Nanobody substitutions against a DjlA N-terminal domain protein

The target is a co-chaperone DjlA N-terminal domain-containing protein from an unclassified Bacteroidota organism, possibly just one domain of it: MNLIKLTSTHYFGFLYLAFAHLTDGIYTREEQLTIWKLIKNWTGSEITKGEFAHVMDEVMEWYKHTMDQEDFEEEVFDIARRINEYVWFDKEKRIESLKNLKTIALADNRYIKNEKIWIKKIAQIWEIDLRALKNILTE

The starting binder is a nanobody (VHH), numbered sequentially rather than by an antibody scheme: QVQLQESGGGLVEAGGSLRLSCLGSGLFSGFESSGWFRQAPGKEREFVASIYRTARFTNYADSVKGRFTISRDNAKNTVYLQMSSLKPEDTAVYYCAGQDEDGRLVWGQGTQVTVSS

Backbone model:
Amino acid sequence: MNLIKLTSTHYFGFLYLAFAHLTDGIYTREEQLTIWKLIKNWTGSEITKGEFAHVMDEVMEWYKHTMDQEDFEEEVFDIARRINEYVWFDKEKRIESLKNLKTIALADNRYIKNEKIWIKKIAQIWEIDLRALKNILTE
Amino acid sequence: QVQLQESGGGLVEAGGSLRLSCLGSGLFSGFESSGWFRQAPGKEREFVASIYRTARFTNYADSVKGRFTISRDNAKNTVYLQMSSLKPEDTAVYYCAGQDEDGRLVWGQGTQVTVSS
């Protein structure tokens, strides 16, 4: 057993998982496939399906460790801040990732109330202006 | 290049406690992960504990769960290992490690822990 090498895939995996409506922290095959489709399309790296599955096993362990803690919301926002430190994470990628969060949140055709608030806060962290955010949320 | 320096090792009786420290430069504020490993004479180096940058996640080897606690203090650029209920089989050289900017492991020089019966 070695140190887990946390990567941008881990950070995006956790962030997207937080919006995936997990019941009792159960990570289903359907949720894994949804997150994989979003991550493989834009992370820019040649990640195999097996490598992604391994990353998500590590992410789920992290998620389960934190999901019931009082400061879980701050963990989500701290991860958004860490993601914003990547030089390649430009405005276009920020907007695309906000759209991905919305897509995941609405996968069962309804928002959960806090998800809109979280998307607004993450947009603030990523310095996305109100007009761009309004367009994302009304589509 | 960045270096890690362990301290706090020594001789302690079984059932006792020690606190190890791993001091780095500003590197810990930039590390994605850091942790402790140990190596007994004639054995391979083994994982003990890890702590991560977003820092509400820790991991432990089964042999130390409930007895050892890893923590970090970013203001002091230091990672700690609090060891309690020490056993003779905990005797080893303890190494701290961190993941550098390129994703490679950076190792300290090690500190000896000896647990007498």
């Amino acid at each position: 057993m070695n140190l887990i090498k946390l990567t941008s895939t881990h950070y995006f995996g956790f962030l997207y998982l937080a919006f995936a409506h997990l019941t009792d922290g159960i990570y289903t095959r359907e949720e894994q496939l949804t997150i994989w489709k979003l991550i493989k399309n834009w992370t820019g790296s040649e990640i195999t399906k097996g490598e992604f599955a391994h990353v998500m096993d590590e992410v789920m362990e992290w998620y389960k460790h934190t999901m019931d803690q009082e400061d879980f919301e701050e963990e989500v926002f701290d991860i958004a801040r860490r993601i914003n430190e990547y030089v390649w994470f430009d405005k276009e990628k920020r907007i695309e990732s906000l759209k991905n969060l919305k897509t995941i949140a609405l996968a069962d055709n309804r928002y959960i109330k806090n998800e809109k608030i979280w998307i607004k806060k993450i947009a603030q962290i990523w310095e996305i202006d109100l007009r761009a955010l309004k367009n994302i949320l009304t589509e | 290049q960045v270096q890690l320096q362990e301290s706090g090792g020594g001789l302690v009786e079984a059932g006792g406690s020690l606190r190890l420290s791993c001091l780095g430069s500003g590197l810990f504020s930039g590390f994605e992960s850091s942790g402790w490993f140990r190596q007994a004479p004639g054995k391979e180096r083994e994982f003990v504990a890890s702590i991560y940058r977003t820092a509400r996640f820790t991991n432990y080897a089964d042999s130390v769960k409930g007895r050892f606690t890893i923590s970090r203090d970013n203001a002091k650029n230091t990672v700690y290992l609090q060891m309690s209920s020490l056993k003779p089989e905990d005797t080893a050289v303890y190494y701290c490690a961190g993941q550098d900017e390129d994703g490679r492991l950076v190792w300290g020089q090690g500190t000896q822990v000896t647990v007498s019966s």

The site combines the target's N-terminal loop, Met1 to Thr7, with a helical surface bearing Tyr11, Trp62, His65, Arg82 and many acidic residues. All structures here are computed, so every effect on binding is a prediction, not a measurement. Each variant is made from, and compared with, the incumbent, the best design so far. Substitutions are always in the binder.

Problem. Ser34 in CDR1 grazes target Leu3. Arg53 in CDR2 forms a salt bridge with target Glu85 and rests against the like-charged Arg82. What do Ser34His and Arg53Tyr do together?

Solution. They bring a large predicted loss, with no reliable binding pose. Removing the salt bridge or crowding position 34 could be responsible, but this variant cannot separate them.

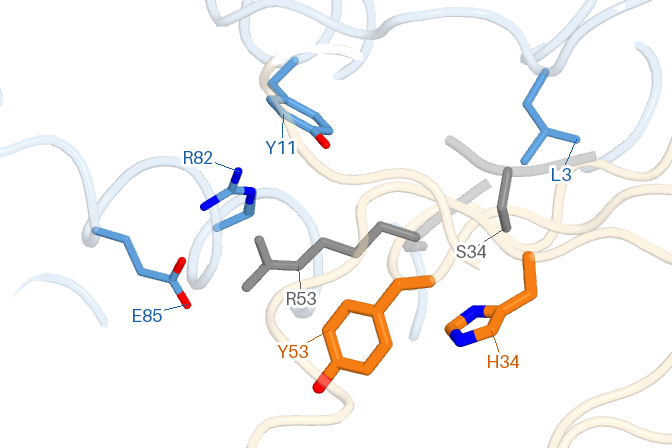
Ser34His and Arg53Tyr with target Leu3, Tyr11, Arg82 and Glu85; in close-ups, old side chains are gray, new ones orange and target residues blue. Throughout, dashed lines are the polar contacts of just the one model drawn; the description keeps to bonds found in a majority of the models.

Problem. Arg53 has both an opposite charge, target Glu85, and a like charge, target Arg82, nearby. How does Arg53Leu fare alone?

Solution. The predicted loss is large, and the binder cannot be placed with confidence. The attraction to Glu85 probably outweighs any repulsion from Arg82.

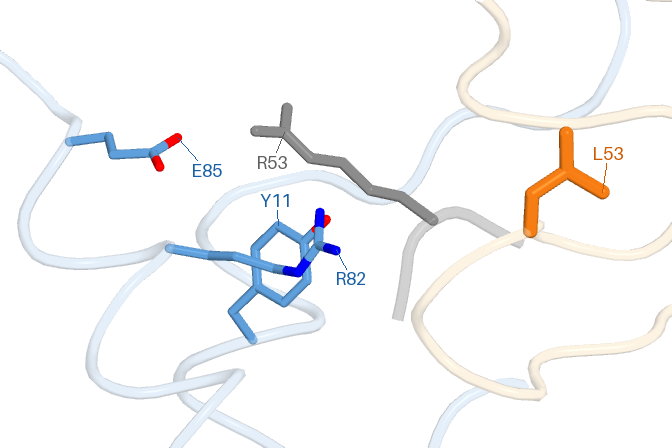
Arg53Leu with target Tyr11, Arg82 and Glu85.

Problem. Glu32 in CDR1 lies against target Tyr11, hydrogen bonds to it and forms a salt bridge with target Arg82. What follows from Glu32Gln?

Solution. A large predicted loss follows, without a dependable pose. Glutamine keeps the size and can still hydrogen bond, which suggests that the negative charge matters.

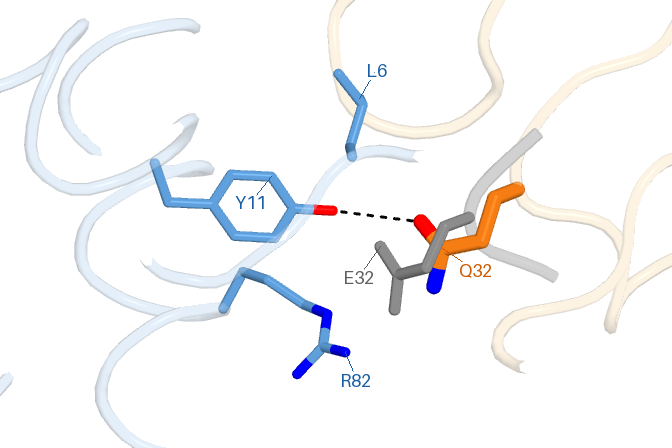
Glu32Gln with target Leu6, Tyr11 and Arg82.

Problem. Arg56 in CDR2 forms salt bridges with target Asp71, Glu75 and Asp78, and its backbone hydrogen bonds to target His65. What if Arg56Lys accompanies Ser34Thr, beside target Leu3?

Solution. The pair gives a large predicted loss and an uncertain pose. Lysine keeps the charge but may not span several carboxylates as arginine's broad guanidinium group can, though neither substitution is isolated.

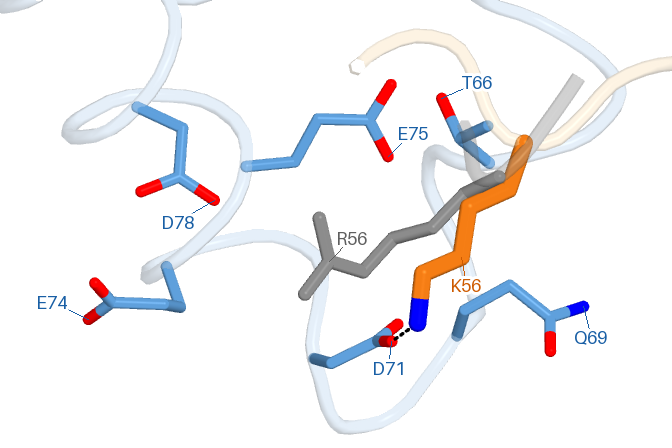
Arg56Lys with target Thr66, Gln69, Asp71, Glu74, Glu75 and Asp78.

Problem. Glu32Phe puts an aromatic ring where the carboxylate meets target Tyr11 and Arg82. What is the effect?

Solution. It is a large predicted loss, and no trustworthy pose emerges. A ring can stack with tyrosine or arginine, but that apparently cannot replace the salt bridge and hydrogen bond.

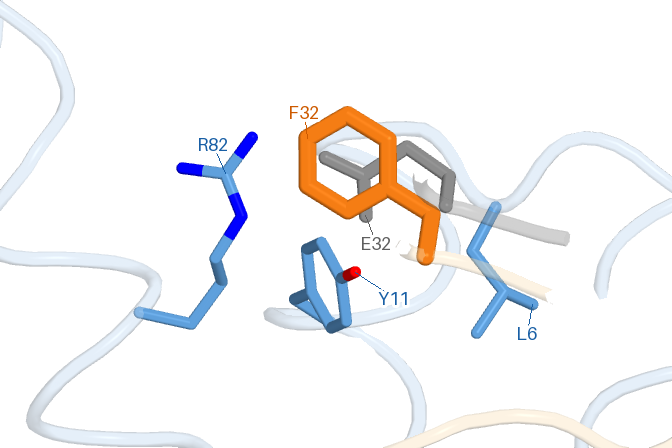
Glu32Phe with target Leu6, Tyr11 and Arg82.

Problem. Phe57 in CDR2 nestles among target Ile4, Glu61, Trp62 and His65, while Gly98 in CDR3 makes no consistent target contact. How do Phe57Leu and Gly98Asn compare with the incumbent?

Solution. They register a predicted loss, with the pose in doubt. Leucine may underfill the ring's space, or asparagine may disturb the start of CDR3.

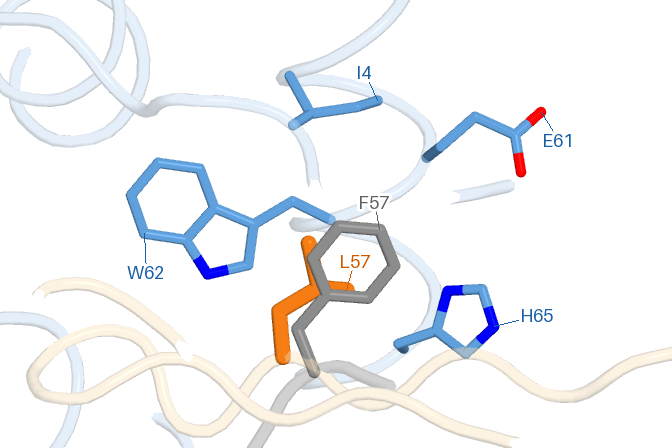
Phe57Leu with target Ile4, Glu61, Trp62 and His65.

Problem. Thr54 in CDR2 only brushes target Glu75. What does Thr54Lys do near this acidic residue?

Solution. The result is a predicted loss with no settled pose. The charges look complementary, so the starting contact does not explain it; perhaps the long side chain lacks room.

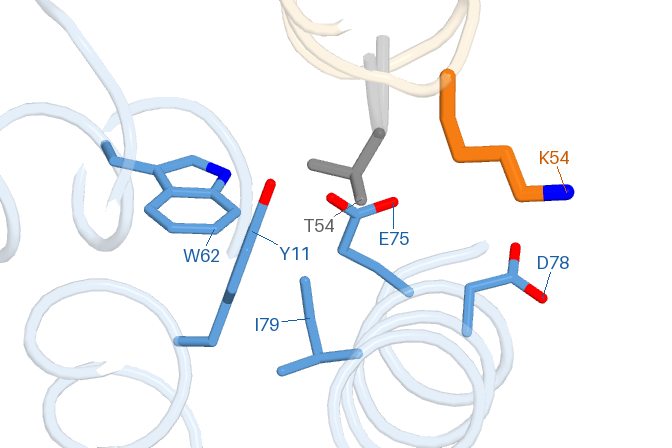
Thr54Lys with target Tyr11, Trp62, Glu75, Asp78 and Ile79.

Problem. Arg56 engages target Asp71, Glu75 and Asp78 through its side chain and target His65 through its backbone. What happens with Arg56Pro?

Solution. This variant shows a large predicted loss and cannot be positioned reliably. Proline forms no salt bridges and constrains the backbone, and either could upset CDR2.

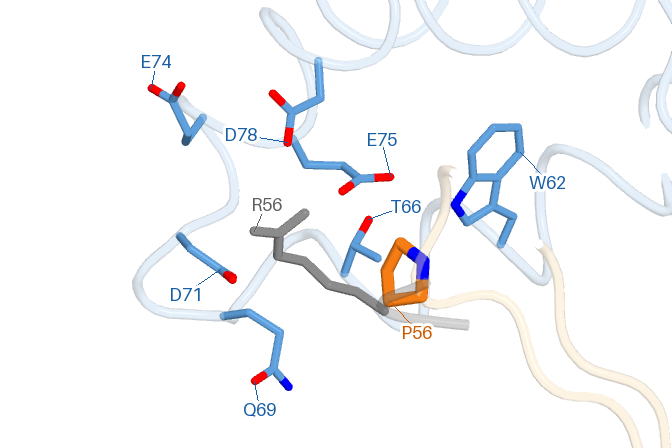
Arg56Pro with target Trp62, Thr66, Gln69, Asp71, Glu74, Glu75 and Asp78.

Problem. Ser34Thr alters the residue beside target Leu3, and Arg53Leu the partner of target Glu85. How does this combination fare?

Solution. It yields a large predicted loss and no credible pose. Arg53Leu does that alone, so we learn only that threonine does not rescue it.

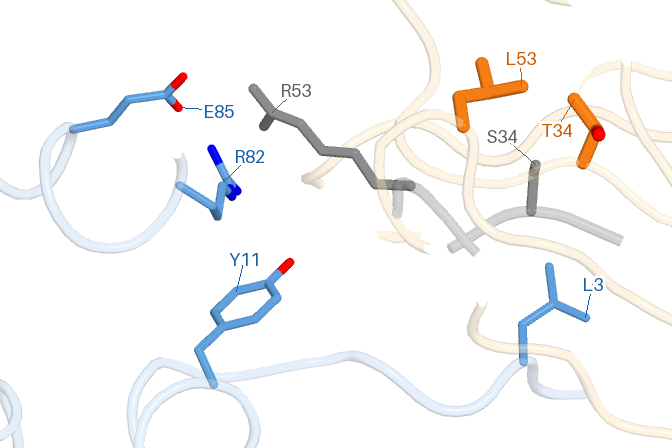
Ser34Thr and Arg53Leu with target Leu3, Tyr11, Arg82 and Glu85.

Problem. Ser34 makes only glancing contact with target Leu3. What comes of Ser34Val?

Solution. A predicted gain makes this variant the incumbent. Val34 still hardly reaches Leu3, and the contacts change in CDR2 instead. Binder Thr54 meets target Ile79, binder Ala55 meets target Trp62, and binder Arg56 gains a backbone hydrogen bond to target Glu75 while packing less against Asp71. Valine may act indirectly, by firming up the strand it sits on. The histidine and threonine tried here came with other substitutions, so they offer no clean comparison.

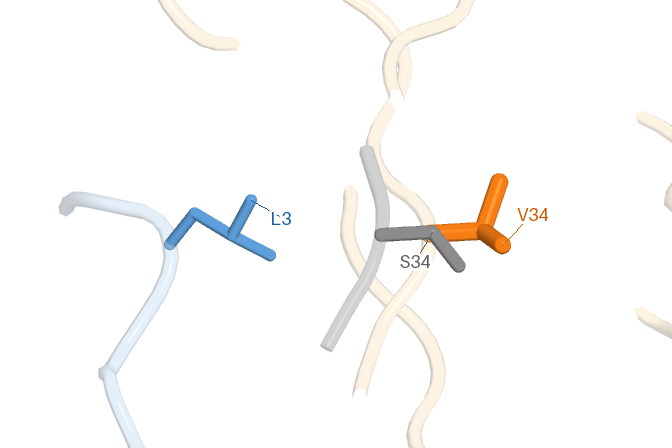
Ser34Val with target Leu3.

Problem. In the incumbent, Glu101 in CDR3 forms a salt bridge with target Arg82 and leans on target Tyr86. What does the shorter side chain of Glu101Asp do?

Solution. Predicted binding is essentially unchanged, so Glu101 stays. Asp101 has no lasting target contact, and binder Thr54 leaves target Ile79. Meanwhile, binder Glu32 settles against target Tyr11 and binder Ser33 hydrogen bonds to the target Ile4 backbone. The salt bridge from position 101 seems dispensable, or these shifts offset it.

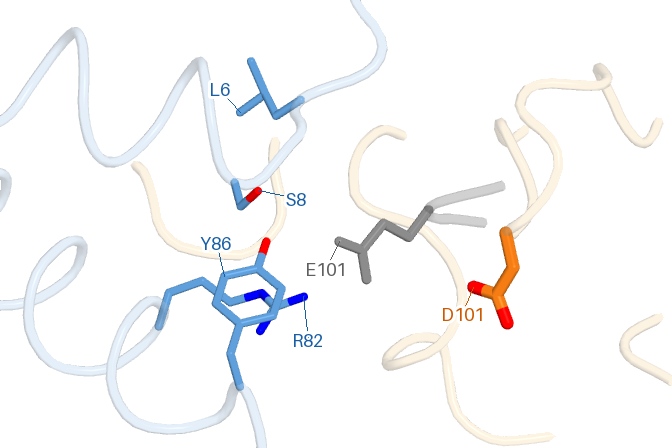
Glu101Asp with target Leu6, Ser8, Arg82 and Tyr86.

Problem. In CDR2, Thr58 skims target His65 and Asn59 rests on target Met1. What do Thr58Tyr and Asn59Gln achieve together?

Solution. They earn a predicted gain, and both are carried forward. Tyr58 lies against His65, Gln59 contacts target Ile4 and hydrogen bonds to target Glu61, and binder Phe57 picks up contact with Glu61. Both longer side chains plausibly extend the interface, but neither can take sole credit.

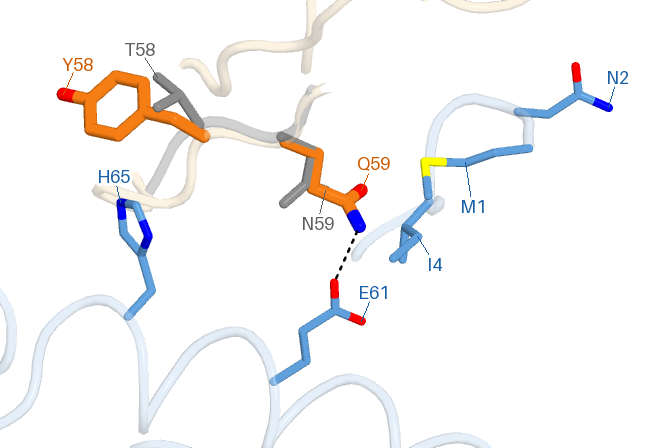
Thr58Tyr and Asn59Gln with target Met1, Asn2, Ile4, Glu61 and His65.

Problem. Arg53 still pairs with target Glu85, close to target Arg82. How does Arg53Trp perform?

Solution. It produces a predicted loss. Trp53 hydrogen bonds to target Tyr11 and presses against Tyr11, Asp78 and Arg82. Binder Thr54 shifts from Asp78 and Arg82 to target Glu75, and binder Ala55 leaves target Trp62. The ring's contacts apparently do not repay this rearrangement and the Glu85 salt bridge, which every replacement tried here removes.

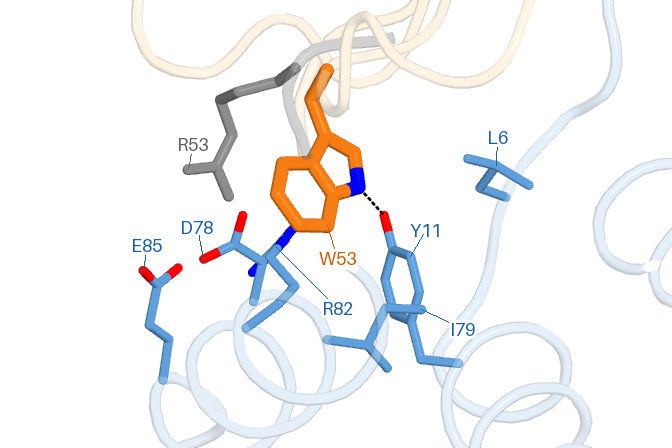
Arg53Trp with target Leu6, Tyr11, Asp78, Ile79, Arg82 and Glu85.

Problem. Gly103 in CDR3 is in faint contact with target Lys5. What does Gly103Thr change?

Solution. The variant becomes the incumbent with a predicted gain. The Thr103 backbone hydrogen bonds to Lys5, and binder Leu105 now lies against that lysine. Binder Gln99 leaves target Leu3 and hydrogen bonds to the target Leu6 backbone. Threonine is less flexible than glycine and may hold CDR3 in a shape that suits the target's N-terminal loop.

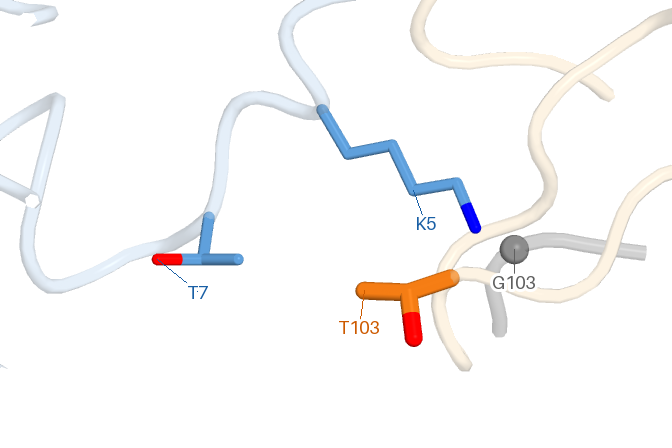
Gly103Thr with target Lys5 and Thr7.

Problem. Ser33 in CDR1 now just grazes target Leu3. What is the outcome of Ser33Arg?

Solution. There is a large predicted loss. Arg33 contacts target Leu3 and Lys5 and hydrogen bonds to the target Ile4 backbone. However, binder Gln99 loses its hold on Lys5 and target Leu6, and binder Thr103 loses its hydrogen bond to Lys5. The bulky, positive side chain probably displaces CDR3 from that lysine.

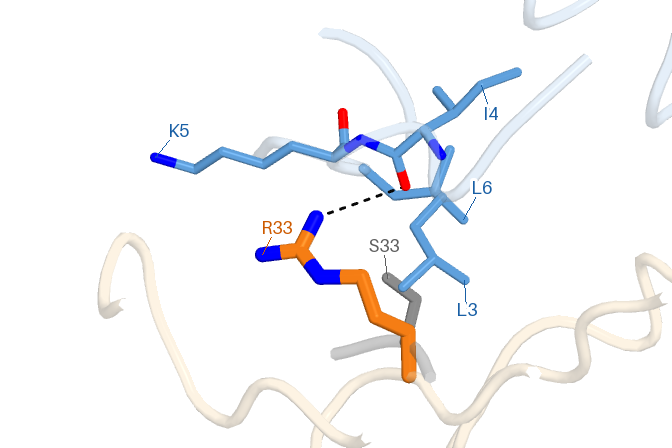
Ser33Arg with target Leu3, Ile4, Lys5 and Leu6.

Problem. Gln99 in CDR3 rests against target Lys5 and hydrogen bonds to the target Leu6 backbone. What about Gln99Trp?

Solution. The prediction comes out about level, and Gln99 is kept. Trp99 covers target Leu3 and Lys5 but gives up the hydrogen bond. Binder Ser33 gains contacts with target Leu3 and Ile4, while binder Phe47 leaves Leu3 and binder Thr54 leaves target Asp78 and Ile79. These exchanges appear to cancel.

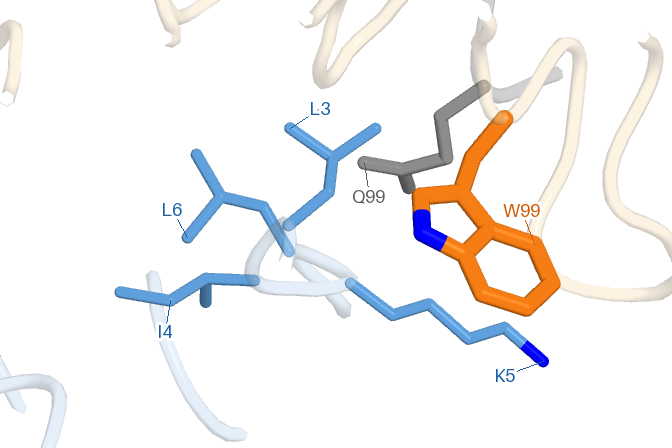
Gln99Trp with target Leu3, Ile4, Lys5 and Leu6.

Problem. Glu32 bonds to target Tyr11 and Arg82. Tyr52 in CDR2 sits against target Ile4 and Leu6 and hydrogen bonds to the Ile4 backbone. What results from Glu32Pro with Tyr52Met?

Solution. The predicted loss is large, and the pose becomes unreliable. Removing the charge at position 32 may suffice, as earlier variants suggest, so the cost of losing the tyrosine's ring and hydroxyl is unknown.

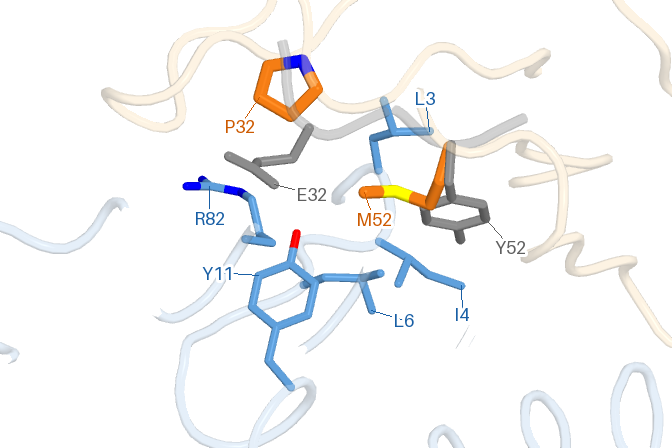
Glu32Pro and Tyr52Met with target Leu3, Ile4, Leu6, Tyr11 and Arg82.

The best design carries Ser34Val, Thr58Tyr, Asn59Gln and Gly103Thr, giving a large predicted gain over the start and a confidently modeled interface: QVQLQESGGGLVEAGGSLRLSCLGSGLFSGFESVGWFRQAPGKEREFVASIYRTARFYQYADSVKGRFTISRDNAKNTVYLQMSSLKPEDTAVYYCAGQDEDTRLVWGQGTQVTVSS

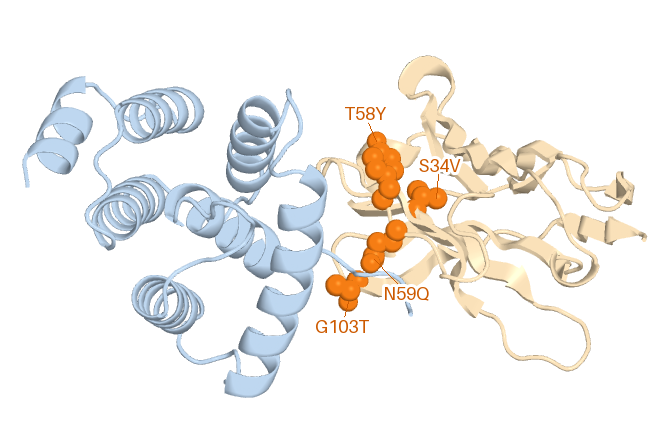
The final complex, with the target pale blue, the binder pale orange and side chains that differ from the start as orange spheres.

Against the target's helical surface, the predictions favor keeping the binder's charged anchors: Glu32 for target Tyr11 and Arg82, Arg53 for target Glu85, and Arg56 for target Asp71 and Asp78. Beside them they favor a compact Thr54 and, with less certainty because neither was changed alone, aromatic Tyr52 and Phe57 around target Ile4. The pair Tyr58 and Gln59 extends the binder over target His65 and Glu61.

Along the target's N-terminal loop, the modeled binder uses framework Phe37 and Phe47 to cover Leu3, and the predictions favor a small residue at binder position 33, valine at 34 and threonine at 103. Binder positions 99 and 101 tolerate the replacements tried. The predictions argue against neutralizing the anchors, putting lysine at 54 or crowding target Lys5 with arginine at 33, because new contacts seem to help only when they leave the important existing ones in place.